The surface covered by the binder, a nanobody, lies on chloroplastic FAD synthetase 1 (RIBF1) of Arabidopsis thaliana. It combines a phenylalanine-rich hydrophobic patch, loops bearing lysine and arginine, and a polar stretch of serine and threonine at the start of a helix. Every structure, gain, loss and tie described here is a computational estimate rather than a measurement.

The target sequence is AEGLSPVAGGIVALGKFDALHIGHRELAIQAARIGTPYLLSFVGLAEVLGWKPRAPIVAKCDRKRVLSSWASYCGNIAPVEFEIEFASVRHLNPQQFVEKLSRELRVCGVVAGENYRFGYRASGDASELVRLCKDFGISAYIINSVMDKNQVSVNTEEEDSKSKERGQVSSTRVRHALAAGDVRYVTELLGRPHRVISRTRTQDLTSKRGRISLQTSSLLNLPPGNGVYKACSLIVGDKHPISCKVIVDTSNLYIETEEERFHNSDESQEFQLLGIEFG

The starting nanobody sequence is ELQLVESGGGLVQAGGSLTVSCAASGRTFSDYAMGWSRQAPGKERELVAGITSGGSTYYADTVKGRFTISRDNAKNTLYLQMNSLKPEDTAMYYCAAKPGYWYDLSDDYDYWGQGTQVTVSG

The two are predicted to dock like this:
């Protein structure tokens, strides 16, 4: 019918899906067990809050690929990300937000983590989400936190619920592991190798002495810390991945491979997206 | 642009007390969730305490009962009162902020100060 939202009748996972890490994946898996899975994401936060944006963990243009890779976990239905302008929900209280889910977006159910907070000033918690969803005829499912096996991690605890005494998988932990250059640990947290995307001029893809040089300013998402990464893959267009070594420093990212030229079928384009997988 | 500046660090003897504070320059301080993290040399950064924009608090087990987080929205200031200090509390303490909305307090923080050093001797 006219006016149906793209998520109507679906099961919406609620949270901050910046990293798309294994904890986020678990929410999508649980949503898929109940119905058609969606992730509800907010956009426009930096503009509303007046602060400088920082590099995302997952490049925006790469998010669909990551979500498509979750299809095998989700009954062969890749979850779809639905974006909401943060300005449109920033001041909603918990009841108003659930009303929006029910009446405007027409979702059938929601999935959220046990530590989920929502509504203006984080005034709603998981218990209130369940109660309000019942009032508005939406199913609500609360999912236990996904725990990290790394012994150096530290738990946090909400005031009315006991957080895990071991470290939760979190975007903060992903960022710290990336900064430390621990790409194996990043792979464990993400459930996939970390992929960095560069928007690169086609003319800059020519290897010089077996090395391609990229400025870190051309990267669309967060690289690992300064260091040398020997087991990497370079992805150029739709070609097979090319094994490479990557050297990261403050200003530059150097890619070393035996391939001298890197072109895709769209050589007439001024810019190309270049993928670099670490590990 | 939100700017966070920590102060109040210093040298204190074991068993002593210290308050660190974080001044925020921003128009909507009351709309942020705030937190304190610490990093000792050679260790991972650890979230120590958090406070929602609505005033709910949480603490890491390592500091629970000894540390108190609080905020003064009128002064745009975040505090961490640290009592019964131990040598293992020695670290650089960082103020952190994220929008006071929608997400798990243990999730990523978007803005960080440069830190203030706390050293506990004895």
């Amino acid at each position: 019918a006219e006016g149906l939202s793209p998520v109507a009748g679906g099961i919406v996972a609620l949270g901050k899906f910046d990293a798309l890490h294994i904890g986020h994946r678990e929410l999508a898996i649980q949503a898929a067990r109940i119905g058609t899975p969606y992730l509800l994401s907010f956009v426009g936060l930096a503009e509303v809050l007046g602060w400088k944006p920082r590099a995302p963990i997952v490049a925006k243009c790469d998010r669909k690929r990551v979500l498509s890779s979750w299809a095998s976990y989700c009954g062969n239905i890749a979850p779809v990300e639905f974006e909401i302008e943060f300005a449109s929900v920033r001041h909603l209280n918990p009841q108003q937000f659930v009303e929006k889910l029910s009446r405007e977006l027409r979702v059938c159910g929601v999935v959220a983590g046990e530590n989920y907070r929502f509504g203006y000033r984080a005034s709603g918690d998981a218990s209130e989400l369940v109660r309000l969803c019942k009032d508005f005829g939406i199913s609500a499912y609360i999912i236990n936190s996904v725990m990290d096996k790394n012994q150096v991690s530290v738990n946090t605890e909400e005031e009315d619920s006991k957080s895990k005494e071991r470290g939760q998988v979190s975007s903060t932990r992903v960022r710290h592991a990336l900064a430390a250059g621990d790409v194996r640990y990043v792979t464990e947290l993400l459930g996939r190798p970390h992929r960095v995307i560069s928007r690169t001029r086609t003319q800059d893809l020519t290897s010089k002495r077996g090395r391609i040089s990229l400025q870190t300013s051309s990267l669309l998402n967060l690289p690992p810390g300064n260091g040398v990464y020997k087991a990497c893959s370079l992805i150029v267009g739709d070609k097979h991945p090319i094994s490479c070594k990557v050297i990261v420093d403050t200003s530059n990212l150097y890619i070393e491979t035996e391939e001298e030229r890197f072109h895709n079928s769209d050589e007439s384009q001024e810019f190309q997206l270049l993928g670099i997988e670490f590990g | 642009e939100l700017q966070l500046v920590e102060s109040g660090g210093g040298l204190v003897q074991a068993g002593g007390s210290l308050t660190v504070s974080c001044a925020a320059s921003g128009r909507t301080f009351s709309d942020y969730a705030m937190g304190w993290s610490r990093q000792a040399p050679g260790k991972e950064r650890e979230l120590v305490a958090g406070i929602t924009s609505g005033g709910s608090t949480y603490y890491a087990d390592t500091v629970k009962g000894r540390f108190t987080i609080s905020r003064d929205n009128a002064k745009n200031t975040l505090y961490l009162q640290m009592n019964s200090l131990k040598p293992e509390d020695t670290a650089m303490y960082y103020c952190a902020a994220k929008p006071g909305y929608w997400y798990d307090l243990s999730d990523d923080y978007d803005y960080w100060g440069q830190g203030t050093q706390v050293t506990v001797s004895g």

Residues are numbered sequentially along each chain, not by an antibody scheme. The starting design, which makes most of its contacts through CDR3, is the initial running best.

Round 1 introduces Gly100Ser/Asp108Glu in CDR3. Gly100 only grazes target Arg121 and Ala122. Asp108 forms a salt bridge with target Arg54 and contacts Ser171 and Thr172, but sits near the like-charged Asp18. Under these replacements, predicted binding is worse, and the starting design stays. The variant cannot be placed reliably on the target, so contacts offer no explanation.

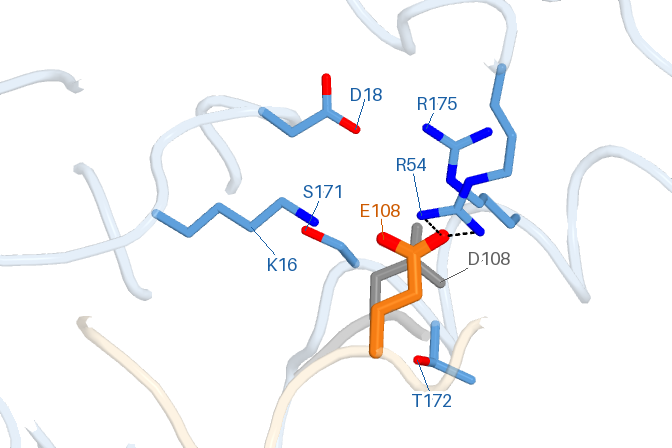
Asp108Glu is shown near target Asp18, Arg54 and Thr172, with the old side chain gray, the new one orange and target residues blue. The close-ups each come from a single predicted structure, whose polar contacts are dashed; some don't hold up in repeat predictions, and the text doesn't count them.

Round 2 tests Tyr101Glu/Trp102Leu. Tyr101 rests against target Phe86, while Trp102 lies among target Phe42, Phe86, Val89, Phe97, Phe118 and Gly119. The pair has essentially no computed effect and is not kept. A tie is surprising after removing so much aromatic surface, but without a dependable structure it does not show that leucine fills the same space.

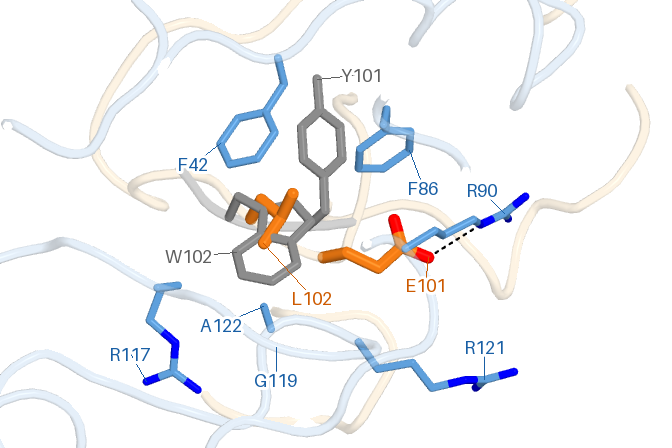
Tyr101Glu/Trp102Leu is shown with target Phe42, Phe86 and Arg121.

Round 3 makes Gly100Ser/Tyr103Phe. Gly100 has little contact, whereas Tyr103 lies against target Gly15, Lys16 and Phe42 and pairs its backbone with that of Arg117. By the model's reckoning, the variant is a stronger binder, and it becomes the running best. Phe103 keeps these contacts and adds target Leu45, Ser100 finds no consistent partner, and binder Asp107 now engages target Ser171 and Thr172. Better hydrophobic packing may contribute, although the two replacements cannot be separated.

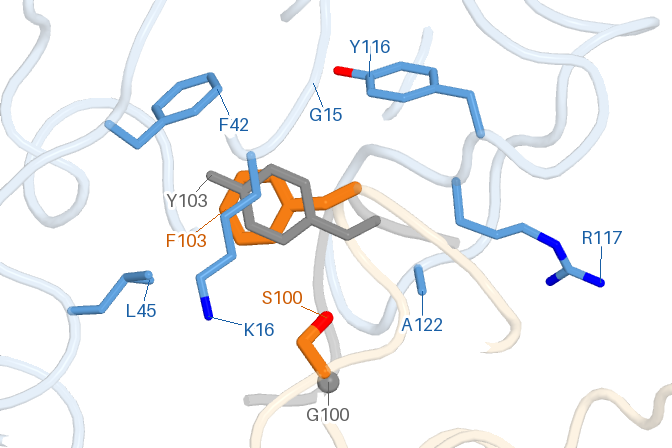
Gly100Ser/Tyr103Phe is shown with target Lys16, Phe42, Leu45 and Arg117.

Round 4 brings Ser100Tyr/Phe103Ser/Ser106Tyr/Asp107Glu. Besides the two residues just installed, it replaces Ser106, which brushes target Asn115 and Gln168, and Asp107, which meets target Ser170, Ser171 and Thr172. This sequence is predicted to bind more tightly and is carried forward. Tyr100 contacts target Lys16, Leu45, Leu49 and Phe86, perhaps compensating for the ring lost at 103, where only the backbone bond survives. Tyr106 leans on target Asn115 and Gln168. Glu107 hydrogen-bonds to target His21, His24 and Ser171, plausibly because its extra methylene brings the histidines within reach.

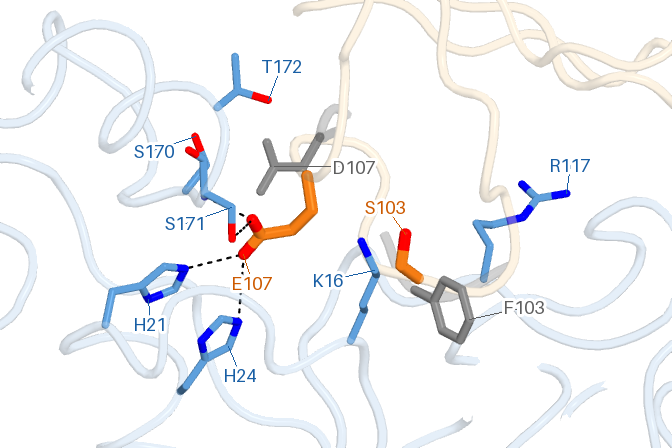
Phe103Ser/Asp107Glu is shown with target His21, His24, Arg117 and Ser171.

Round 5 applies Ser103Glu/Glu107Asp/Tyr109Phe. Ser103 and Tyr109 make backbone hydrogen bonds to target Arg117 and Thr172, respectively, and Glu107 reaches the two histidines. All told, the variant is expected to bind far more weakly and is dropped. No trustworthy complex emerges, so shortening the acid at 107 is only one possible cause.

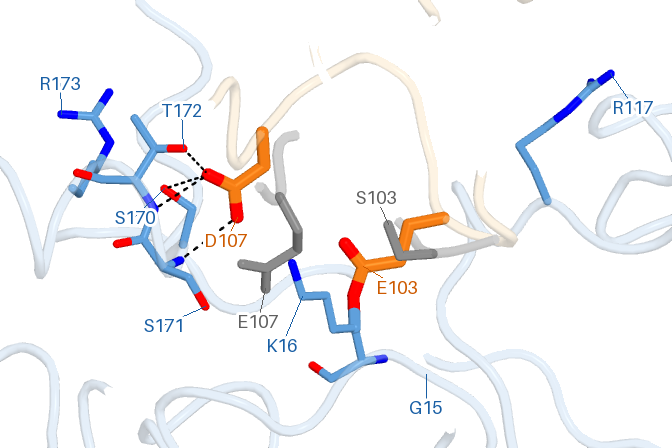
Ser103Glu/Glu107Asp is shown with target Lys16, Arg117, Ser170 and Ser171.

Round 6 tries Tyr100Glu/Ser103Tyr, removing the ring that touches target Lys16, Leu45, Leu49 and Phe86 and adding one where Ser103 offers only its backbone. This leaves the modelled hold on the target looser, and the running best stands. Glu100 shifts to target Arg121 and Ala122, while Tyr103 settles against target Leu14, Gly15, Lys16, Phe42 and Tyr116. A carboxylate probably suits the leucine surface poorly, and the restored ring may not make up for it.

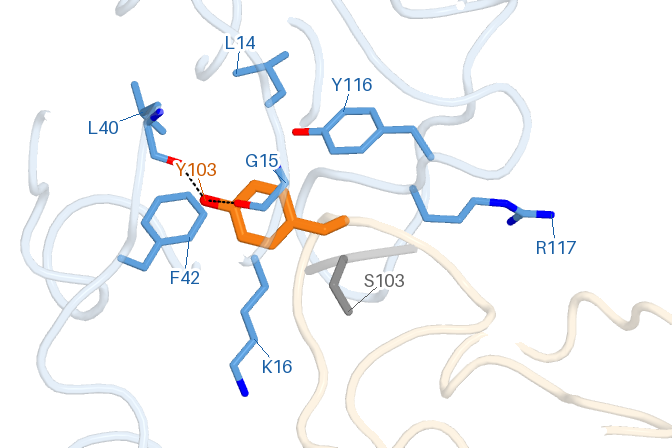
Ser103Tyr is shown with target Gly15, Lys16, Phe42 and Tyr116.

Round 7 combines Ser103Glu/Tyr106Ser/Tyr109Phe. The outgoing residues supply backbone bonds to target Arg117 and Thr172 and, through Tyr106, packing against Asn115 and Gln168. Predicted binding is about the same, so the running best is retained. Both backbone bonds persist, Glu103 touches target Lys16, and Ser106 hydrogen-bonds to target Gln168. Main-chain bonding may explain the tolerance at 103 and 109. Because those two replacements also appear in round 5, suspicion for that loss falls on Glu107Asp.

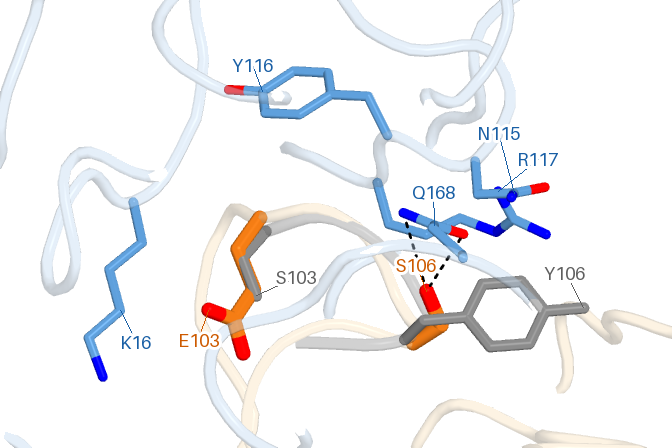
Ser103Glu/Tyr106Ser is shown with target Lys16, Arg117 and Gln168.

Round 8 introduces Gly54Trp/Trp102Tyr. Gly54, in CDR2, scarcely reaches target Arg121, and Trp102 occupies the phenylalanine-rich patch. The computed effect is unfavorable, and neither replacement is kept. Trp54 lies along target Arg121, Ala122 and Ser123, while Tyr102 retains the patch contacts and hydrogen-bonds to the backbone of target Val89. These local contacts do not explain the decline, though binder Thr52, Leu105 and Tyr106 each lose some packing.

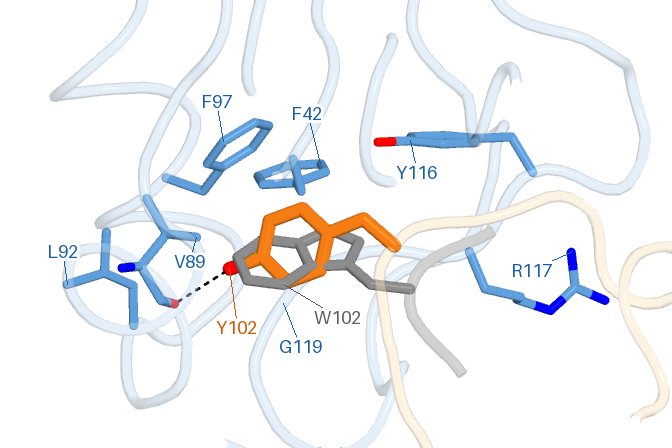
Trp102Tyr is shown with target Phe42, Val89, Phe97 and Tyr116.

Round 9 makes Tyr100Ser/Tyr101Glu/Ser103Tyr/Tyr106Ser. Tyr100 covers the target's leucine surface, Tyr101 its Arg121 and Ala122, and Tyr106 its Asn115 and Gln168, while Ser103 holds the backbone bond. The model rates this variant a stronger binder, making it the running best. Tyr103 contacts target Gly15, Lys16, Phe42 and Leu45, Ser100 also touches Leu45, and Ser106 hydrogen-bonds to target Gln168. Glu101 only skims target Arg117, Arg121 and Ala122. The ring at 103 and an acid near the arginines may both help, but neither is isolated.

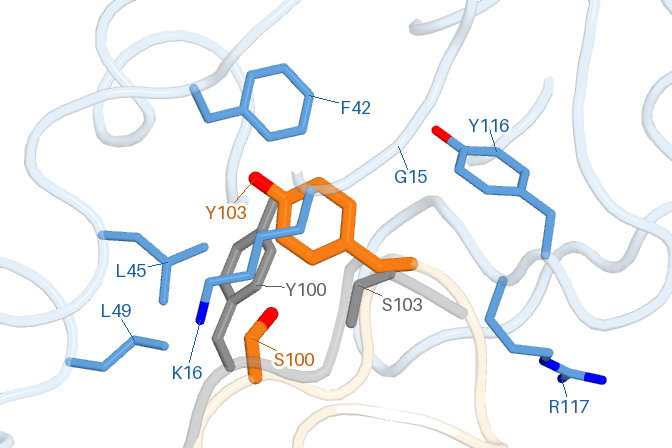
Tyr100Ser/Ser103Tyr is shown with target Lys16, Phe42, Leu45 and Leu49.

Round 10 tests Lys98Arg/Glu101Tyr/Glu107Asp. Lys98, in CDR3, has no stable target contact, and Glu101 has only glancing ones. Glu107 now rests on target Ser170, without its earlier histidine bonds. The resulting sequence is predicted to bind far more loosely and is discarded. Its position on the target is too uncertain to reveal why.

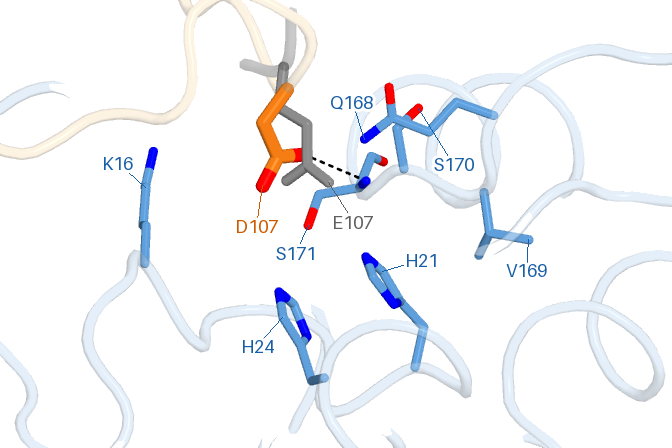
Glu107Asp is shown with target His21, His24, Ser170 and Ser171.

Round 11 applies Gly50Ala/Glu101Tyr/Glu107Asp. Gly50, in CDR2, makes no lasting contact, and the two glutamates lie by the target's arginines and Ser170 as before. Overall, the variant is computed to bind more weakly and is set aside. Ala50 likewise finds no partner, Tyr101 meets target Arg121 and Ala122, and Asp107 hydrogen-bonds to target Ser171 and Thr172. Binder Leu2 and Arg27, however, lose contact with target Trp51, which may outweigh the new bonds.

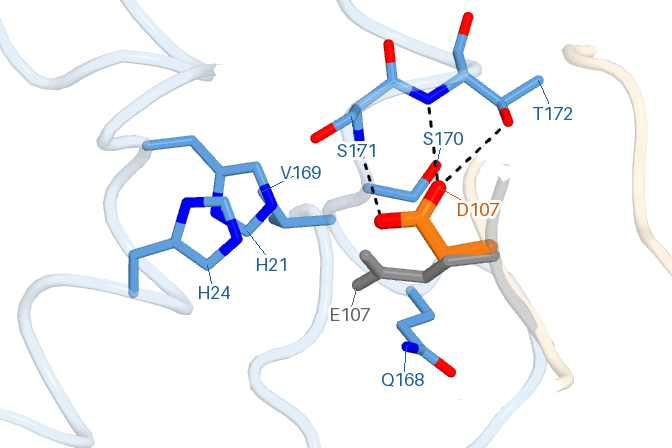
Glu107Asp is shown with target Ser170, Ser171 and Thr172.

Round 12 tries Pro99Leu/Glu101Tyr/Glu107Asp, changing the same glutamates and a CDR3 proline that rests on target Trp51. The predicted hold is far looser, and the running best remains. Leu99 touches target Leu49 and Trp51, Tyr101 reaches target Phe86, and Asp107 bonds to target Ser170, but binder Arg27 loses its contacts with target Leu49, Gly50 and Trp51. Removing proline may also relax a useful constraint on the loop.

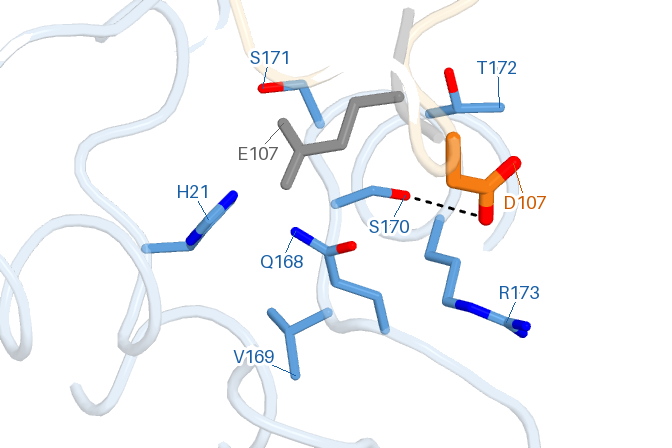
Glu107Asp is shown with target His21, Val169, Ser170 and Ser171.

Round 13 introduces Ala33Tyr/Glu101Tyr/Glu107Asp, joining the same two replacements to one at a CDR1 alanine without regular target contact. Under this combination, modelled binding is far worse, and nothing is carried forward. No reliable arrangement is found, so crowding of CDR3 by the bulky Tyr33 remains conjecture.

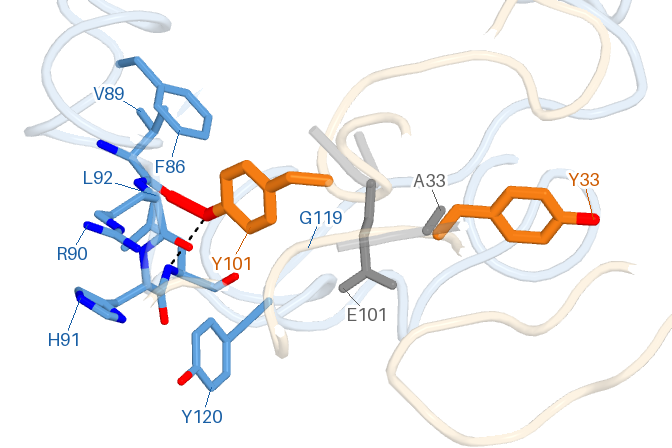
Ala33Tyr/Glu101Tyr is shown with target Phe86, Arg90 and Tyr120.

Round 14 makes Glu101Tyr/Tyr103Glu, exchanging the lightly engaged acid with the ring that contacts target Gly15, Lys16, Phe42 and Leu45. The swap has no appreciable predicted effect and is not adopted. Tyr101 now contacts target Lys16, Leu45 and Phe86, while Glu103 forms a salt bridge with Lys16 and keeps the backbone bond to Arg117. One ring appears to stand in for the other. Since Glu101Tyr is tolerated here, Glu107Asp is the likelier shared liability in rounds 10 to 13, although it is never tested alone.

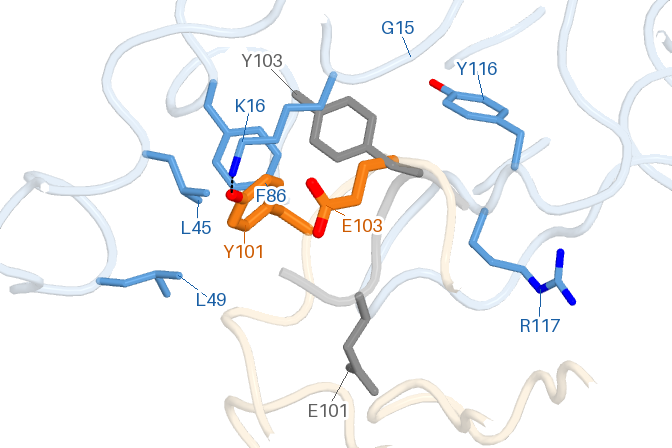
Glu101Tyr/Tyr103Glu is shown with target Lys16, Leu45, Phe86 and Arg117.

The best design overall is that of round 9, which differs from the start by Gly100Ser/Tyr101Glu/Asp107Glu. It is predicted to bind far better than the starting nanobody, with moderate confidence in the modelled interface.

Its sequence is ELQLVESGGGLVQAGGSLTVSCAASGRTFSDYAMGWSRQAPGKERELVAGITSGGSTYYADTVKGRFTISRDNAKNTLYLQMNSLKPEDTAMYYCAAKPSEWYDLSEDYDYWGQGTQVTVSG

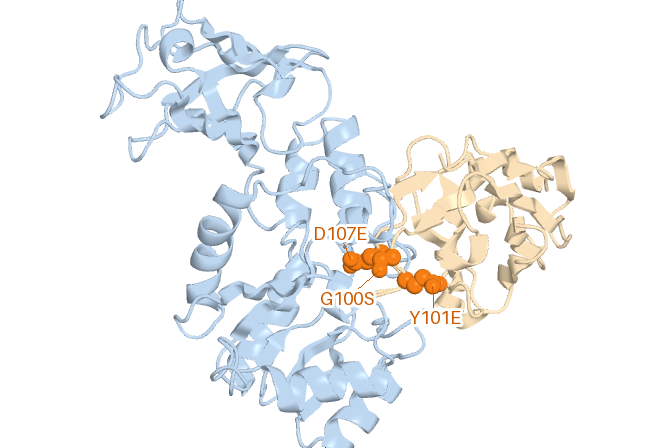
The final complex is shown with the target pale blue, the binder pale orange and the side chains that differ from the start as orange spheres.

The predictions favor a binder whose CDR3 spans both the hydrophobic and the polar parts of this surface. Trp102 occupies the phenylalanine-rich patch in every running best, although one leucine variant ties. Position 103 pairs its backbone with target Arg117 and accepts varied side chains, while each improved design places an aromatic ring, from 100 or 103, against target Lys16 and Leu45. Serine or tyrosine serves at 100 and 106, and glutamate or tyrosine at 101. Glutamate appears preferable at 107, beside target Ser170. Around this core, binder Asp110 pairs with target Arg54, and binder Leu2, Arg27, Tyr32, Pro99 and Tyr111 gather on target Trp51.

The replacement most consistently associated with weaker predicted binding is Glu107Asp. Glutamate at 100 or 108, tyrosine at 102, arginine at 98, leucine at 99 and larger residues at 33, 50 or 54 are also disfavored, though each on the evidence of a single combined variant.